Scientist: The target is a bacterial transcriptional regulator of the MerR family, possibly just one domain of it. Its sequence is: MEHRQDEPVYVISIAAKLCDMHPQTLRLYERLGLVKPRRMDNRNRLYSDEDINRLRQIQRLTRDLGVNLAGVEVILNLLEQMEQMRAEMQAELDRLRAELAKRS

The starting binder is an antibody Fv: VH: QVQLQQSGPEDVKPGASVKISCKASGYSIDDDDDEWNWVKQSPGKGLEWLAHIESGGDTEYNPSLKSRATLTVDKSSSTVYLELRSLTSEDSSVYYCARARTIDGLAAMDYWGQGTTVTVSS VL: DIVMTQTPSSLPVSLGDQASISCRSSQSVEIDDDYIFLEWYLQKPGQSPKLLIYKASNRFSGVPDRFSGSGSGTDFTLKISRVEAEDLGIYYCFQNYDSPYTFGAGTKLELK

Modelled complex:
């Protein structure tokens, strides 16, 4: 049975293996706010599939493209802003299409 | 000011267990990013990192402990405990607790307890 | 395990001398060229260790500016520009990059 992409399922040792990272790298990224695993009441931190995907994106930016972590934060923020802008543009296009359909 | 107060010295026989406490005063341990470390110093020797526990309960242990150690935290009393089992003469040492807090993305041991001497003699 | 090799094991000095202590790790202890998991601690006689330097070069609060750390990758150095009597003791480098975290064997700074 599959779990939701945002469901917290992985302990740090497993998440580190899935990302080919040291657990200390995952701790560093959490301290810097680049990933936010869920803490269950008095339990170890748990990572979701969404968290794993974000860690792999950070790894691609750092390991493959040579971006430092300050740059990673900026890039991830810009990507969020671009998606917000894309979503707003799509909503406006949908509104205009509906108006055009009324005139035809 | 943060202060770490450890429990007093222990004289025990081989095979016994000991539980050392480390009480933090000057703040409460409610920050999930705080790490509580235990460091061993044998007479005339250097320092050996043993283990840490985060306030949220995550632990790491040095394999040299051979699963003989358990760390726990009691947030209500701001106290961290190290339990060592099956003691041998090689465990005779001073045991320090040390808090690590995030500084610029790293967790450095900024406050240390006074140390607890454990003597294991037959 | 990451082995931390400190040299020298003993460093006799006169007050006012410059002192230099080396620490070499058996593998890199840094992430993304910016985060170096290398710390320096001083243990004065009869006292608990105290943090001097974190992130290889950053002085902890209250540490005098005569202490400086440098290095990257696997080679690290702690320097004291003018040794004072309060600086005597044993200096340890420490990596907290890969578990088990490890200290160097220590360098004893002592009077000639």
């Amino acid at each position: 049975m599959e779990h939701r992409q945002d469901e917290p399922v992985y302990v740090i040792s497993i998440a580190a293996k899935l990302c080919d990272m040291h657990p200390q790298t995952l701790r560093l990224y959490e301290r810097l706010g680049l990933v936010k695993p869920r803490r269950m009441d008095n339990r170890n931190r748990l990572y979701s599939d969404e968290d794993i995907n974000r860690l792999r994106q950070i790894q691609r930016l750092t390991r493959d493209l040579g971006v430092n972590l300050a740059g990673v934060e900026v890039i991830l923020n810009l990507l969020e802003q671009m998606e917000q802008m894309r979503a707003e543009m799509q909503a406006e296009l949908d509104r205009l299409r509906a108006e055009l359909a009324k005139r035809s | 000011q943060v202060q770490l107060q450890q429990s007093g010295p222990e004289d025990v026989k081989p095979g016994a267990s000991v539980k050392i406490s480390c009480k933090a005063s000057g703040y409460s341990i409610d920050d999930d990013d705080d790490e509580w470390n235990w460091v061993k110093q044998s007479p005339g020797k250097g320092l050996e990192w043993l283990a840490h526990i985060e306030s949220g309960g995550d632990t790491e242990y040095n394999p040299s402990l051979k699963s003989r150690a358990t760390l726990t935290v009691d947030k209500s009393s701001s106290t961290v405990y190290l339990e060592l089992r099956s003691l041998t003469s090689e465990d005779s040492s001073v045991y320090y607790c040390a808090r690590a807090r995030t500084i610029d993305g790293l967790a450095a041991m900024d406050y240390w307890g006074q140390g607890t001497t454990v003597t294991v003699s037959s | 395990d990451i082995v931390m090799t400190q040299t020298p094991s003993s460093l006799p000095v006169s007050l006012g001398d410059q002192a230099s202590i080396s620490c070499r790790s058996s593998q890199s202890v840094e992430i993304d060229d910016d985060y170096i998991f290398l710390e320096w601690y001083l243990q004065k006689p009869g006292q608990s260790p105290k943090l001097l330097i974190y992130k290889a070069s950053n002085r902890f609060s209250g540490v005098p500016d005569r202490f400086s750390g440098s290095g990257s990758g696997t080679d690290f150095t702690l320097k004291i520009s003018r040794v004072e009597a309060e600086d005597l003791g044993i200096y340890y480098c420490f990596q907290n990059y890969d578990s088990p975290y490890t200290f160097g064997a220590g360098t004893k700074l002592e009077l000639k």

What is the site like?

Colleague: It is largely helical, with adjoining loops. Arg27, Arg31, Arg39 and Arg45 make one part positively charged, while Leu28, Leu32 and Leu69 form a hydrophobic patch. Binder residues carry H: or L: for the heavy or light chain, target residues have no prefix, and numbering is sequential along each chain. All structures and binding effects here are predictions from modelled interfaces, not measurements.

Scientist: In the model, does L:Ile31→Val tighten or loosen the complex?

Colleague: It tightens the modelled complex, and this variant becomes the current lead. In CDR-L1, isoleucine lies against Gln24, Thr25 and Leu28; valine keeps Thr25 and Leu28, while L:Tyr101 picks up Gln24. The smaller side chain may let its neighbours settle closer, though some polar contacts elsewhere are lost.

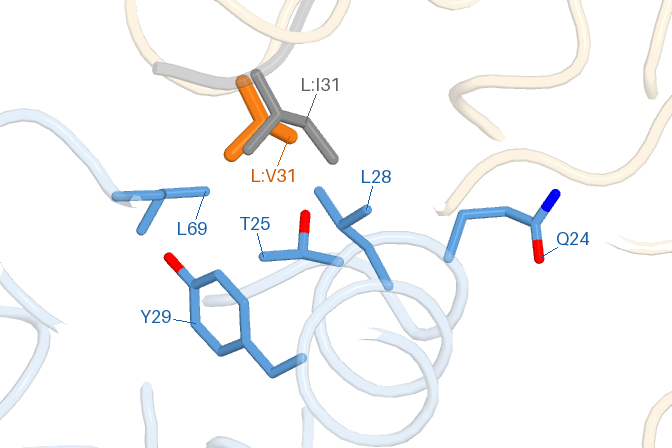
L:Ile31→Val beside Gln24, Thr25 and Leu28, with the old side chain gray, the new one orange and target residues blue. The close-ups each come from a single predicted structure, whose polar contacts are dashed; only those that persist from model to model count as bonds in the text.

Scientist: Does the H:Asp58→His variant gain or lose affinity against the current lead?

Colleague: It loses predicted affinity. This CDR-H2 aspartate touches Asn44 and forms a salt bridge with Arg45. Histidine instead hydrogen-bonds to the Arg43 backbone, probably a poor exchange for a charge pair.

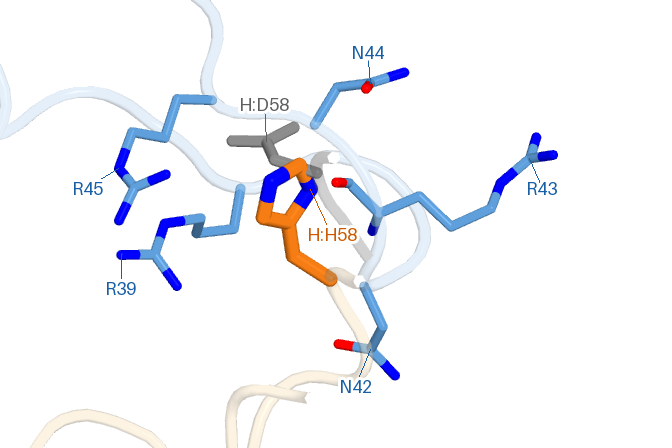
H:Asp58→His with Arg43, Asn44 and Arg45.

Scientist: What does L:Tyr35→Ser do to affinity?

Colleague: It lowers predicted affinity sharply. The CDR-L1 tyrosine covers Leu28, Leu32 and Leu69, and with serine the model cannot place the binder reliably. A small polar side chain presumably leaves those leucines uncovered.

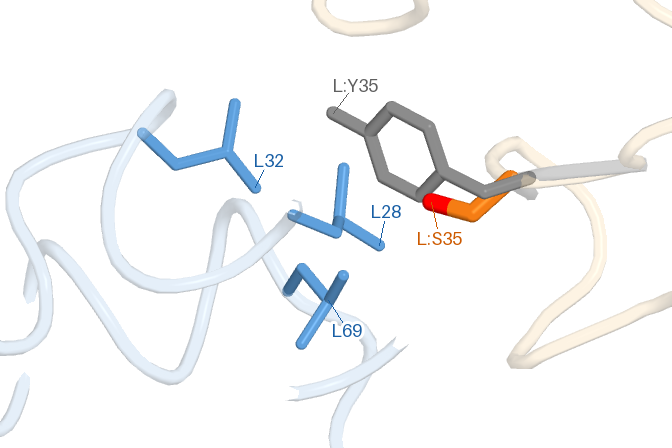
L:Tyr35→Ser with Leu28, Leu32 and Leu69.

Scientist: Where does L:Val31→Ile with L:Tyr35→Asn stand relative to the current lead?

Colleague: Far behind in predicted binding. Both new CDR-L1 side chains reach only Leu28, so position 31 gives up Thr25, and position 35 gives up Leu32 and Leu69. I suspect the missing ring, although the return to isoleucine may also contribute.

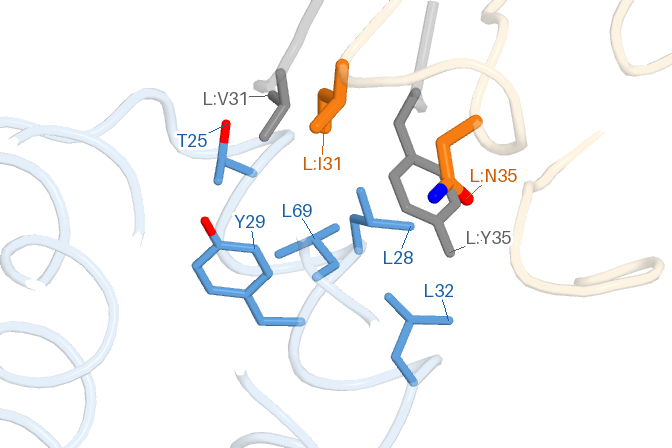
L:Val31→Ile and L:Tyr35→Asn with Thr25, Leu28, Leu32 and Leu69.

Scientist: Does L:Tyr35→His with L:Tyr97→Trp weaken or strengthen the grip?

Colleague: It greatly weakens the predicted grip. The original tyrosines rest on the leucine patch and, from CDR-L3, on His22, but the variant has no dependable placement. Histidine may be too small and polar for the leucines, though tryptophan could share the blame.

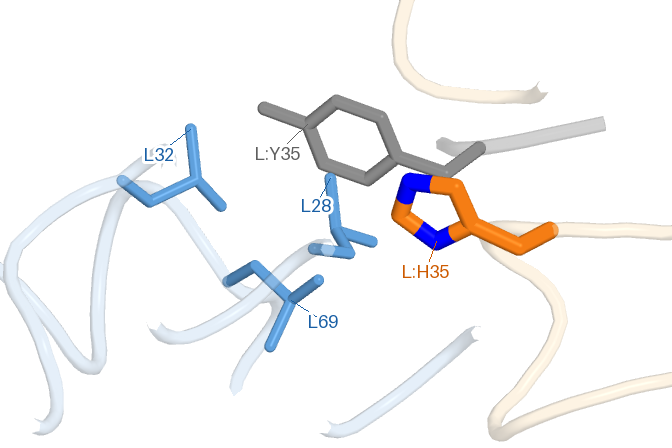
L:Tyr35→His with Leu28, Leu32 and Leu69.

Scientist: Do H:His52→Arg and L:Tyr97→Glu together tighten or loosen the complex?

Colleague: Neither; the modelled complex is about as tight, so the lead stays. In CDR-H2, histidine only grazes Arg27, whereas arginine presses against it, bringing like charges together. The glutamate keeps tyrosine's contact with His22 and adds a hydrogen bond, while L:Asp98 loses its own. Gains and costs may cancel.

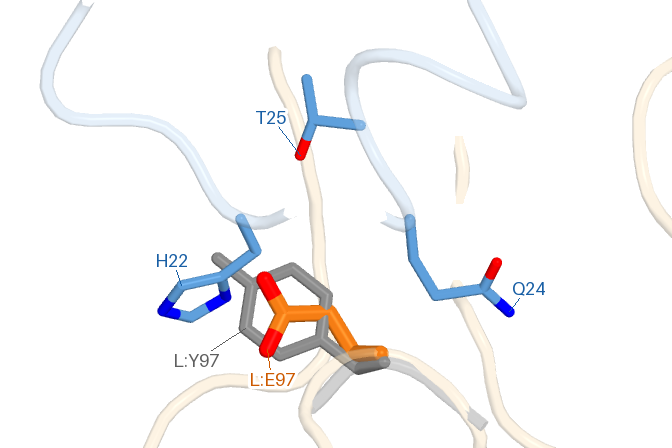
L:Tyr97→Glu with His22, Gln24 and Thr25.

Scientist: Does the variant with H:Glu60→Gln and L:Tyr35→Asp gain or lose affinity?

Colleague: It loses a great deal of predicted affinity. In CDR-H2, glutamine gives up the salt bridge to Arg27 and merely brushes Ile12 and Ser13. The aspartate makes no lasting contact, and the binder shifts. Removing a charge pair and offering a charge to leucines could both be costly.

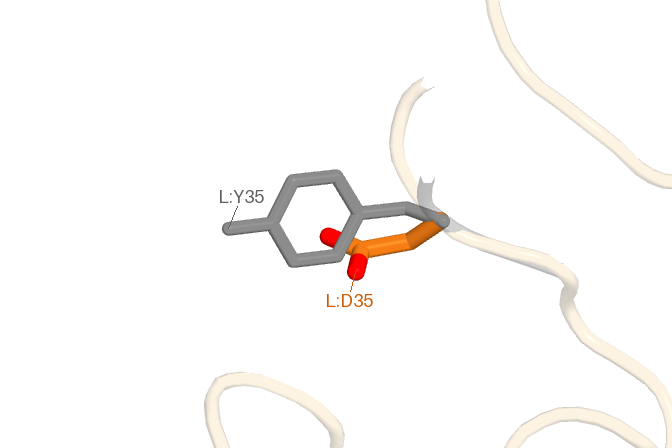
L:Tyr35→Asp, with the old binder laid onto the new pose and no target residue near enough to draw.

Scientist: What do H:Glu35→Asp and H:His52→Trp do to affinity?

Colleague: Nothing meaningful; predicted affinity holds steady, and neither is kept. The shorter CDR-H1 acid switches its salt bridge from Arg31 to Arg27, which H:Glu60 releases. Tryptophan rests on Arg27 more fully than histidine does. The contacts seem to be redistributed without net benefit.

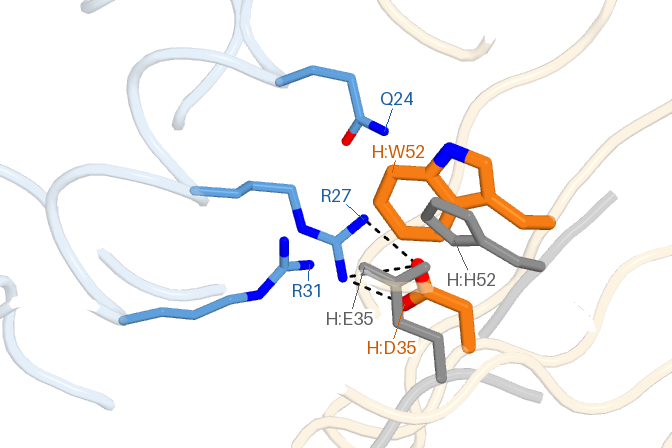
H:Glu35→Asp and H:His52→Trp with Gln24, Arg27 and Arg31.

Scientist: Where does L:Phe37→Tyr stand against the current lead?

Colleague: Behind it in predicted binding. This CDR-L1 ring keeps Leu28 and now reaches Gln24, but H:Thr102 and the H:Gly105 backbone lose hold of Arg31. The extra hydroxyl may disturb how neighbouring CDR-H3 sits.

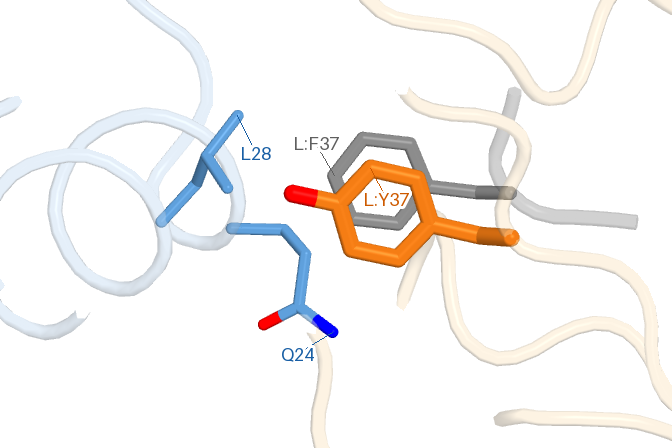
L:Phe37→Tyr with Gln24 and Leu28.

Scientist: Does H:Asp58→Ser with L:Asp32→Gly weaken or strengthen the grip?

Colleague: It weakens the predicted grip. Serine abandons Asn44 and the Arg45 salt bridge. Glycine, in CDR-L1, loses the aspartate's contact with Asn68 and its hydrogen bond to the Leu69 backbone. Neither finds a stable partner, so either could explain the decline.

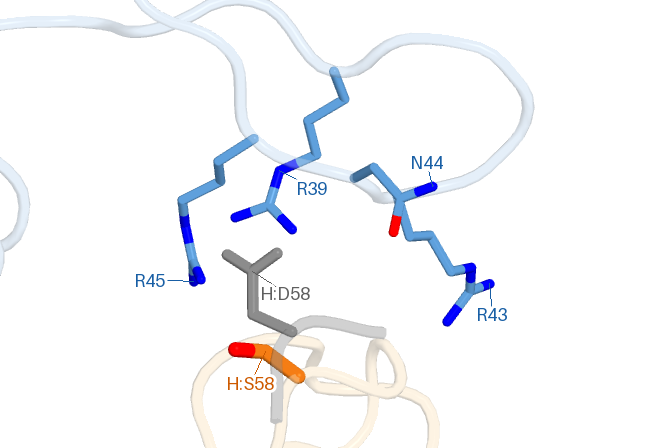
H:Asp58→Ser with Arg39, Arg43, Asn44 and Arg45.

Scientist: Do H:Thr102→Glu and L:Asp98→Asn tighten or loosen the complex?

Colleague: They tighten the modelled complex, and both join L:Val31 in the current lead. The contacts say little about why. In CDR-H3, glutamate leans on Arg31 as threonine does, without a salt bridge; in CDR-L3, asparagine preserves the hydrogen bond to His22. H:Glu54 gains some packing against Arg27. Extra negative charge near Arg31 may help, but neither mutation can be credited alone.

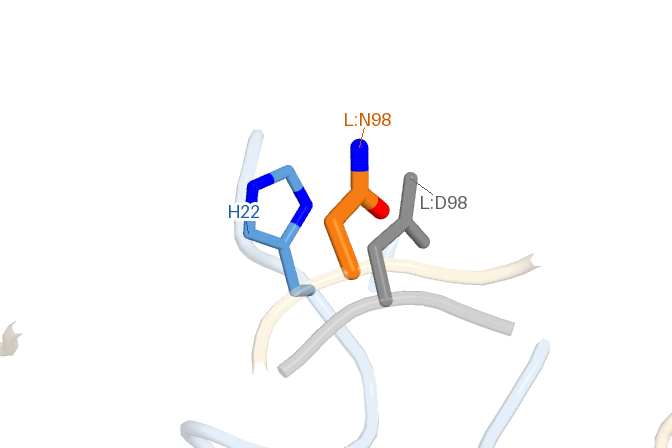
L:Asp98→Asn with His22.

Scientist: Does the variant with H:Gly56→Glu and H:Gly105→Asn gain or lose affinity?

Colleague: It loses predicted affinity, despite new contacts. In CDR-H2, glycine just skims the loop from Asn42 to Asn44, whereas glutamate pairs with Arg39 and touches Arg43. In CDR-H3, asparagine keeps the backbone hydrogen bond to Arg31 and adds Leu32. Apart from H:Glu54 losing its packing on Arg27, the contacts offer no explanation; perhaps these loops need glycine's flexibility.

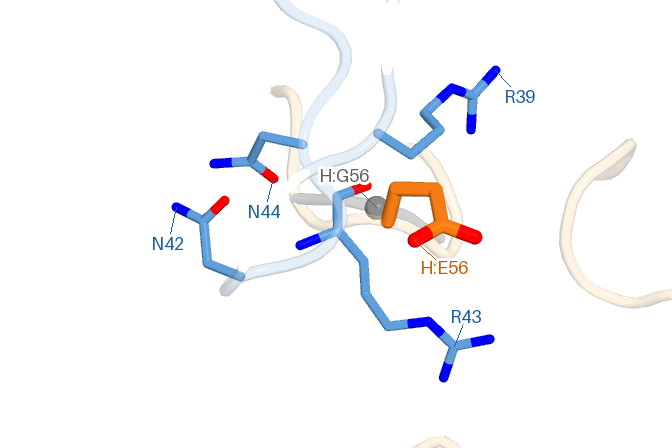
H:Gly56→Glu with Arg39, Asn42, Arg43 and Asn44.

Scientist: What does H:Asp58→Trp do to affinity?

Colleague: It lowers predicted affinity steeply, and the model finds no trustworthy binding position. Tryptophan cannot replace the salt bridge to Arg45, a loss shared with histidine and serine, and its bulk may add crowding.

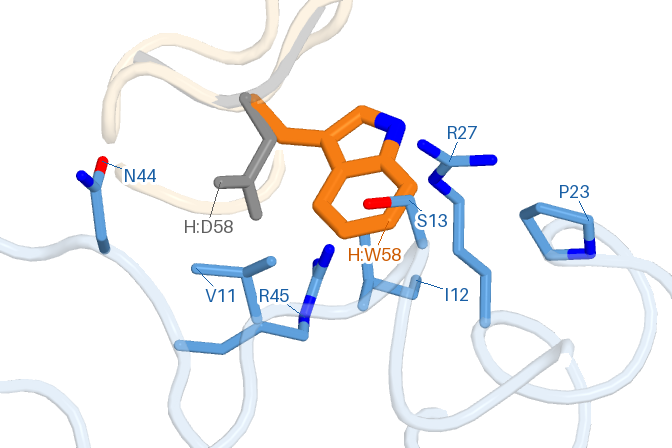
H:Asp58→Trp, laid onto the earlier design's pose, with Ile12, Arg27, Asn44 and Arg45.

Scientist: Where does L:Tyr35→Leu with L:Tyr97→Ser stand relative to the current lead?

Colleague: Far behind in predicted binding. Leucine meets Thr25 and Leu28 but misses Leu32 and Leu69, while serine scarcely reaches His22. The binder shifts, losing salt bridges to Arg27, Arg31 and Arg45. Hydrophobicity alone may not replace the ring at L:35, though the serine complicates that reading.

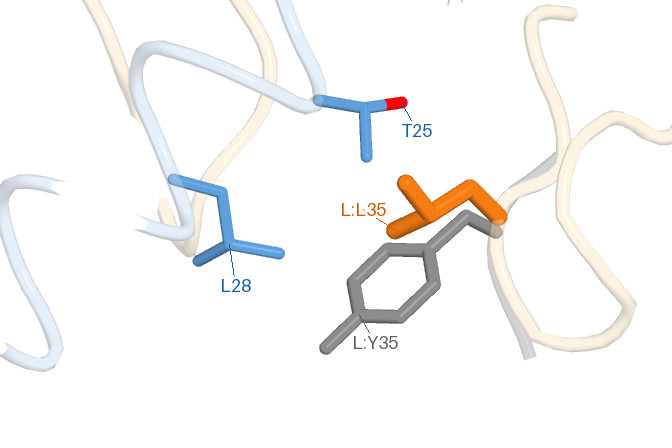
L:Tyr35→Leu with Thr25 and Leu28, the old binder laid onto the new pose.

Scientist: Does H:Asp32→Tyr with L:Tyr35→Thr weaken or strengthen the grip?

Colleague: It weakens the predicted grip severely, leaving the binder's placement uncertain. The CDR-H1 aspartate touches Arg39 and pairs with Arg43, a salt bridge tyrosine cannot make. Threonine is probably too short to span the leucines, much like serine, but the two effects are not separated.

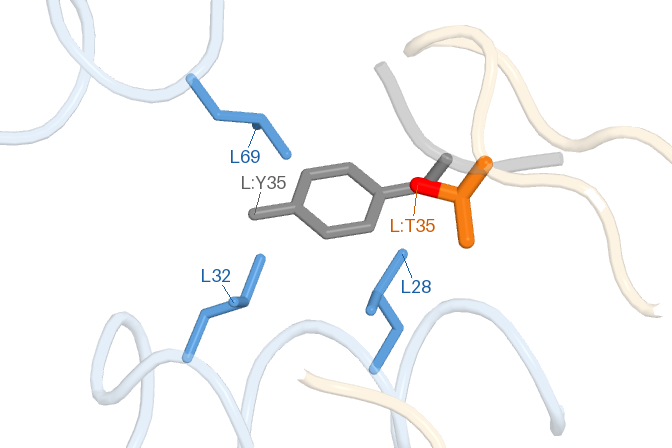
L:Tyr35→Thr with Leu28, Leu32 and Leu69.

Scientist: Do H:Asp32→Leu and L:Asp32→Phe tighten or loosen the complex?

Colleague: They tighten the modelled complex, and both enter the current lead. H:Leu32 trades Arg39 and the Arg43 salt bridge for contact with Asn42. L:Phe32 gives up the hydrogen bond to the Leu69 backbone but nestles among the target's Tyr29, Leu32, Leu34, Thr62, Asn68, Leu69 and Val72, while L:Tyr35 lets go of Leu69. Filling that mostly hydrophobic pocket is the likelier source of the gain, although the mutations only appear together.

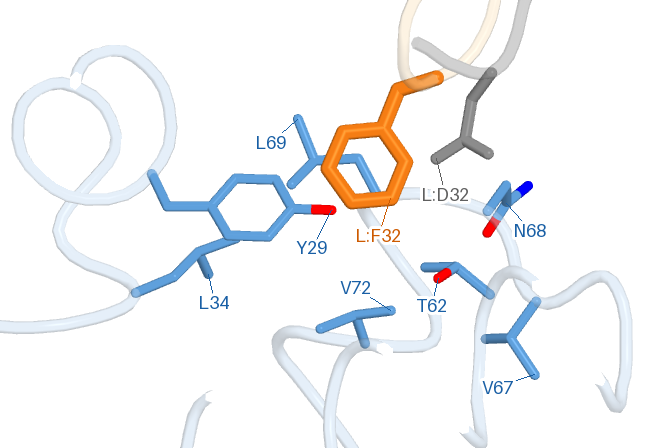
L:Asp32→Phe with Tyr29, Leu34, Thr62, Leu69 and Val72.

Scientist: Which design is best overall?

Colleague: That one, combining L:Ile31→Val, H:Thr102→Glu, L:Asp98→Asn, H:Asp32→Leu and L:Asp32→Phe. It is predicted to bind far better than the start, with moderate confidence in the modelled interface. Its sequence is: VH: QVQLQQSGPEDVKPGASVKISCKASGYSIDDLDDEWNWVKQSPGKGLEWLAHIESGGDTEYNPSLKSRATLTVDKSSSTVYLELRSLTSEDSSVYYCARAREIDGLAAMDYWGQGTTVTVSS VL: DIVMTQTPSSLPVSLGDQASISCRSSQSVEVFDDYIFLEWYLQKPGQSPKLLIYKASNRFSGVPDRFSGSGSGTDFTLKISRVEAEDLGIYYCFQNYNSPYTFGAGTKLELK

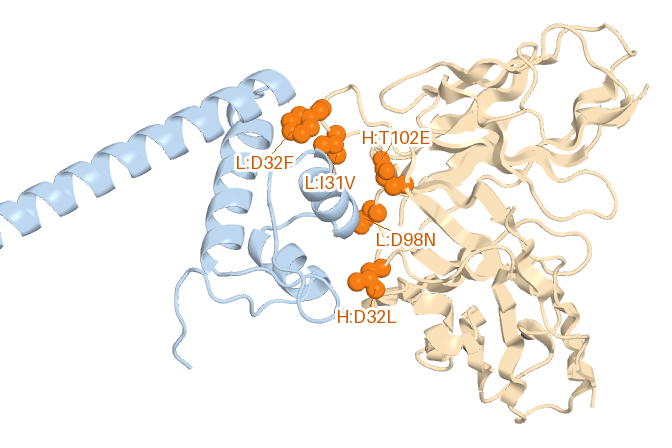
The whole final complex, with the target pale blue, the binder pale orange and side chains that differ from the start as orange spheres.

Scientist: So what does this target want from a binder?

Colleague: The predictions favor aromatic CDR-L1 side chains on the hydrophobic patch: L:Tyr35 over Leu28 and Leu32, L:Phe32 in the adjoining pocket, and L:Phe37 beside the compact L:Val31. Facing the arginines, they favor heavy-chain acids: H:Asp58 for Arg45, H:Glu54 and H:Glu60 for Arg27, H:Glu35 for Arg27 and Arg31, and H:Asp33 for Arg39 and Arg45. L:Tyr97 and L:Asn98 provide packing and a hydrogen bond at His22, while H:52 appears tolerant.

They argue most strongly against replacing L:Tyr35 or H:Asp58, since every variant that does so falls behind. They also discourage adding a hydroxyl at L:37 or replacing H:Gly56 and H:Gly105 together. An extra salt bridge does not guarantee better predicted binding, and giving one up can be acceptable when hydrophobic packing improves elsewhere.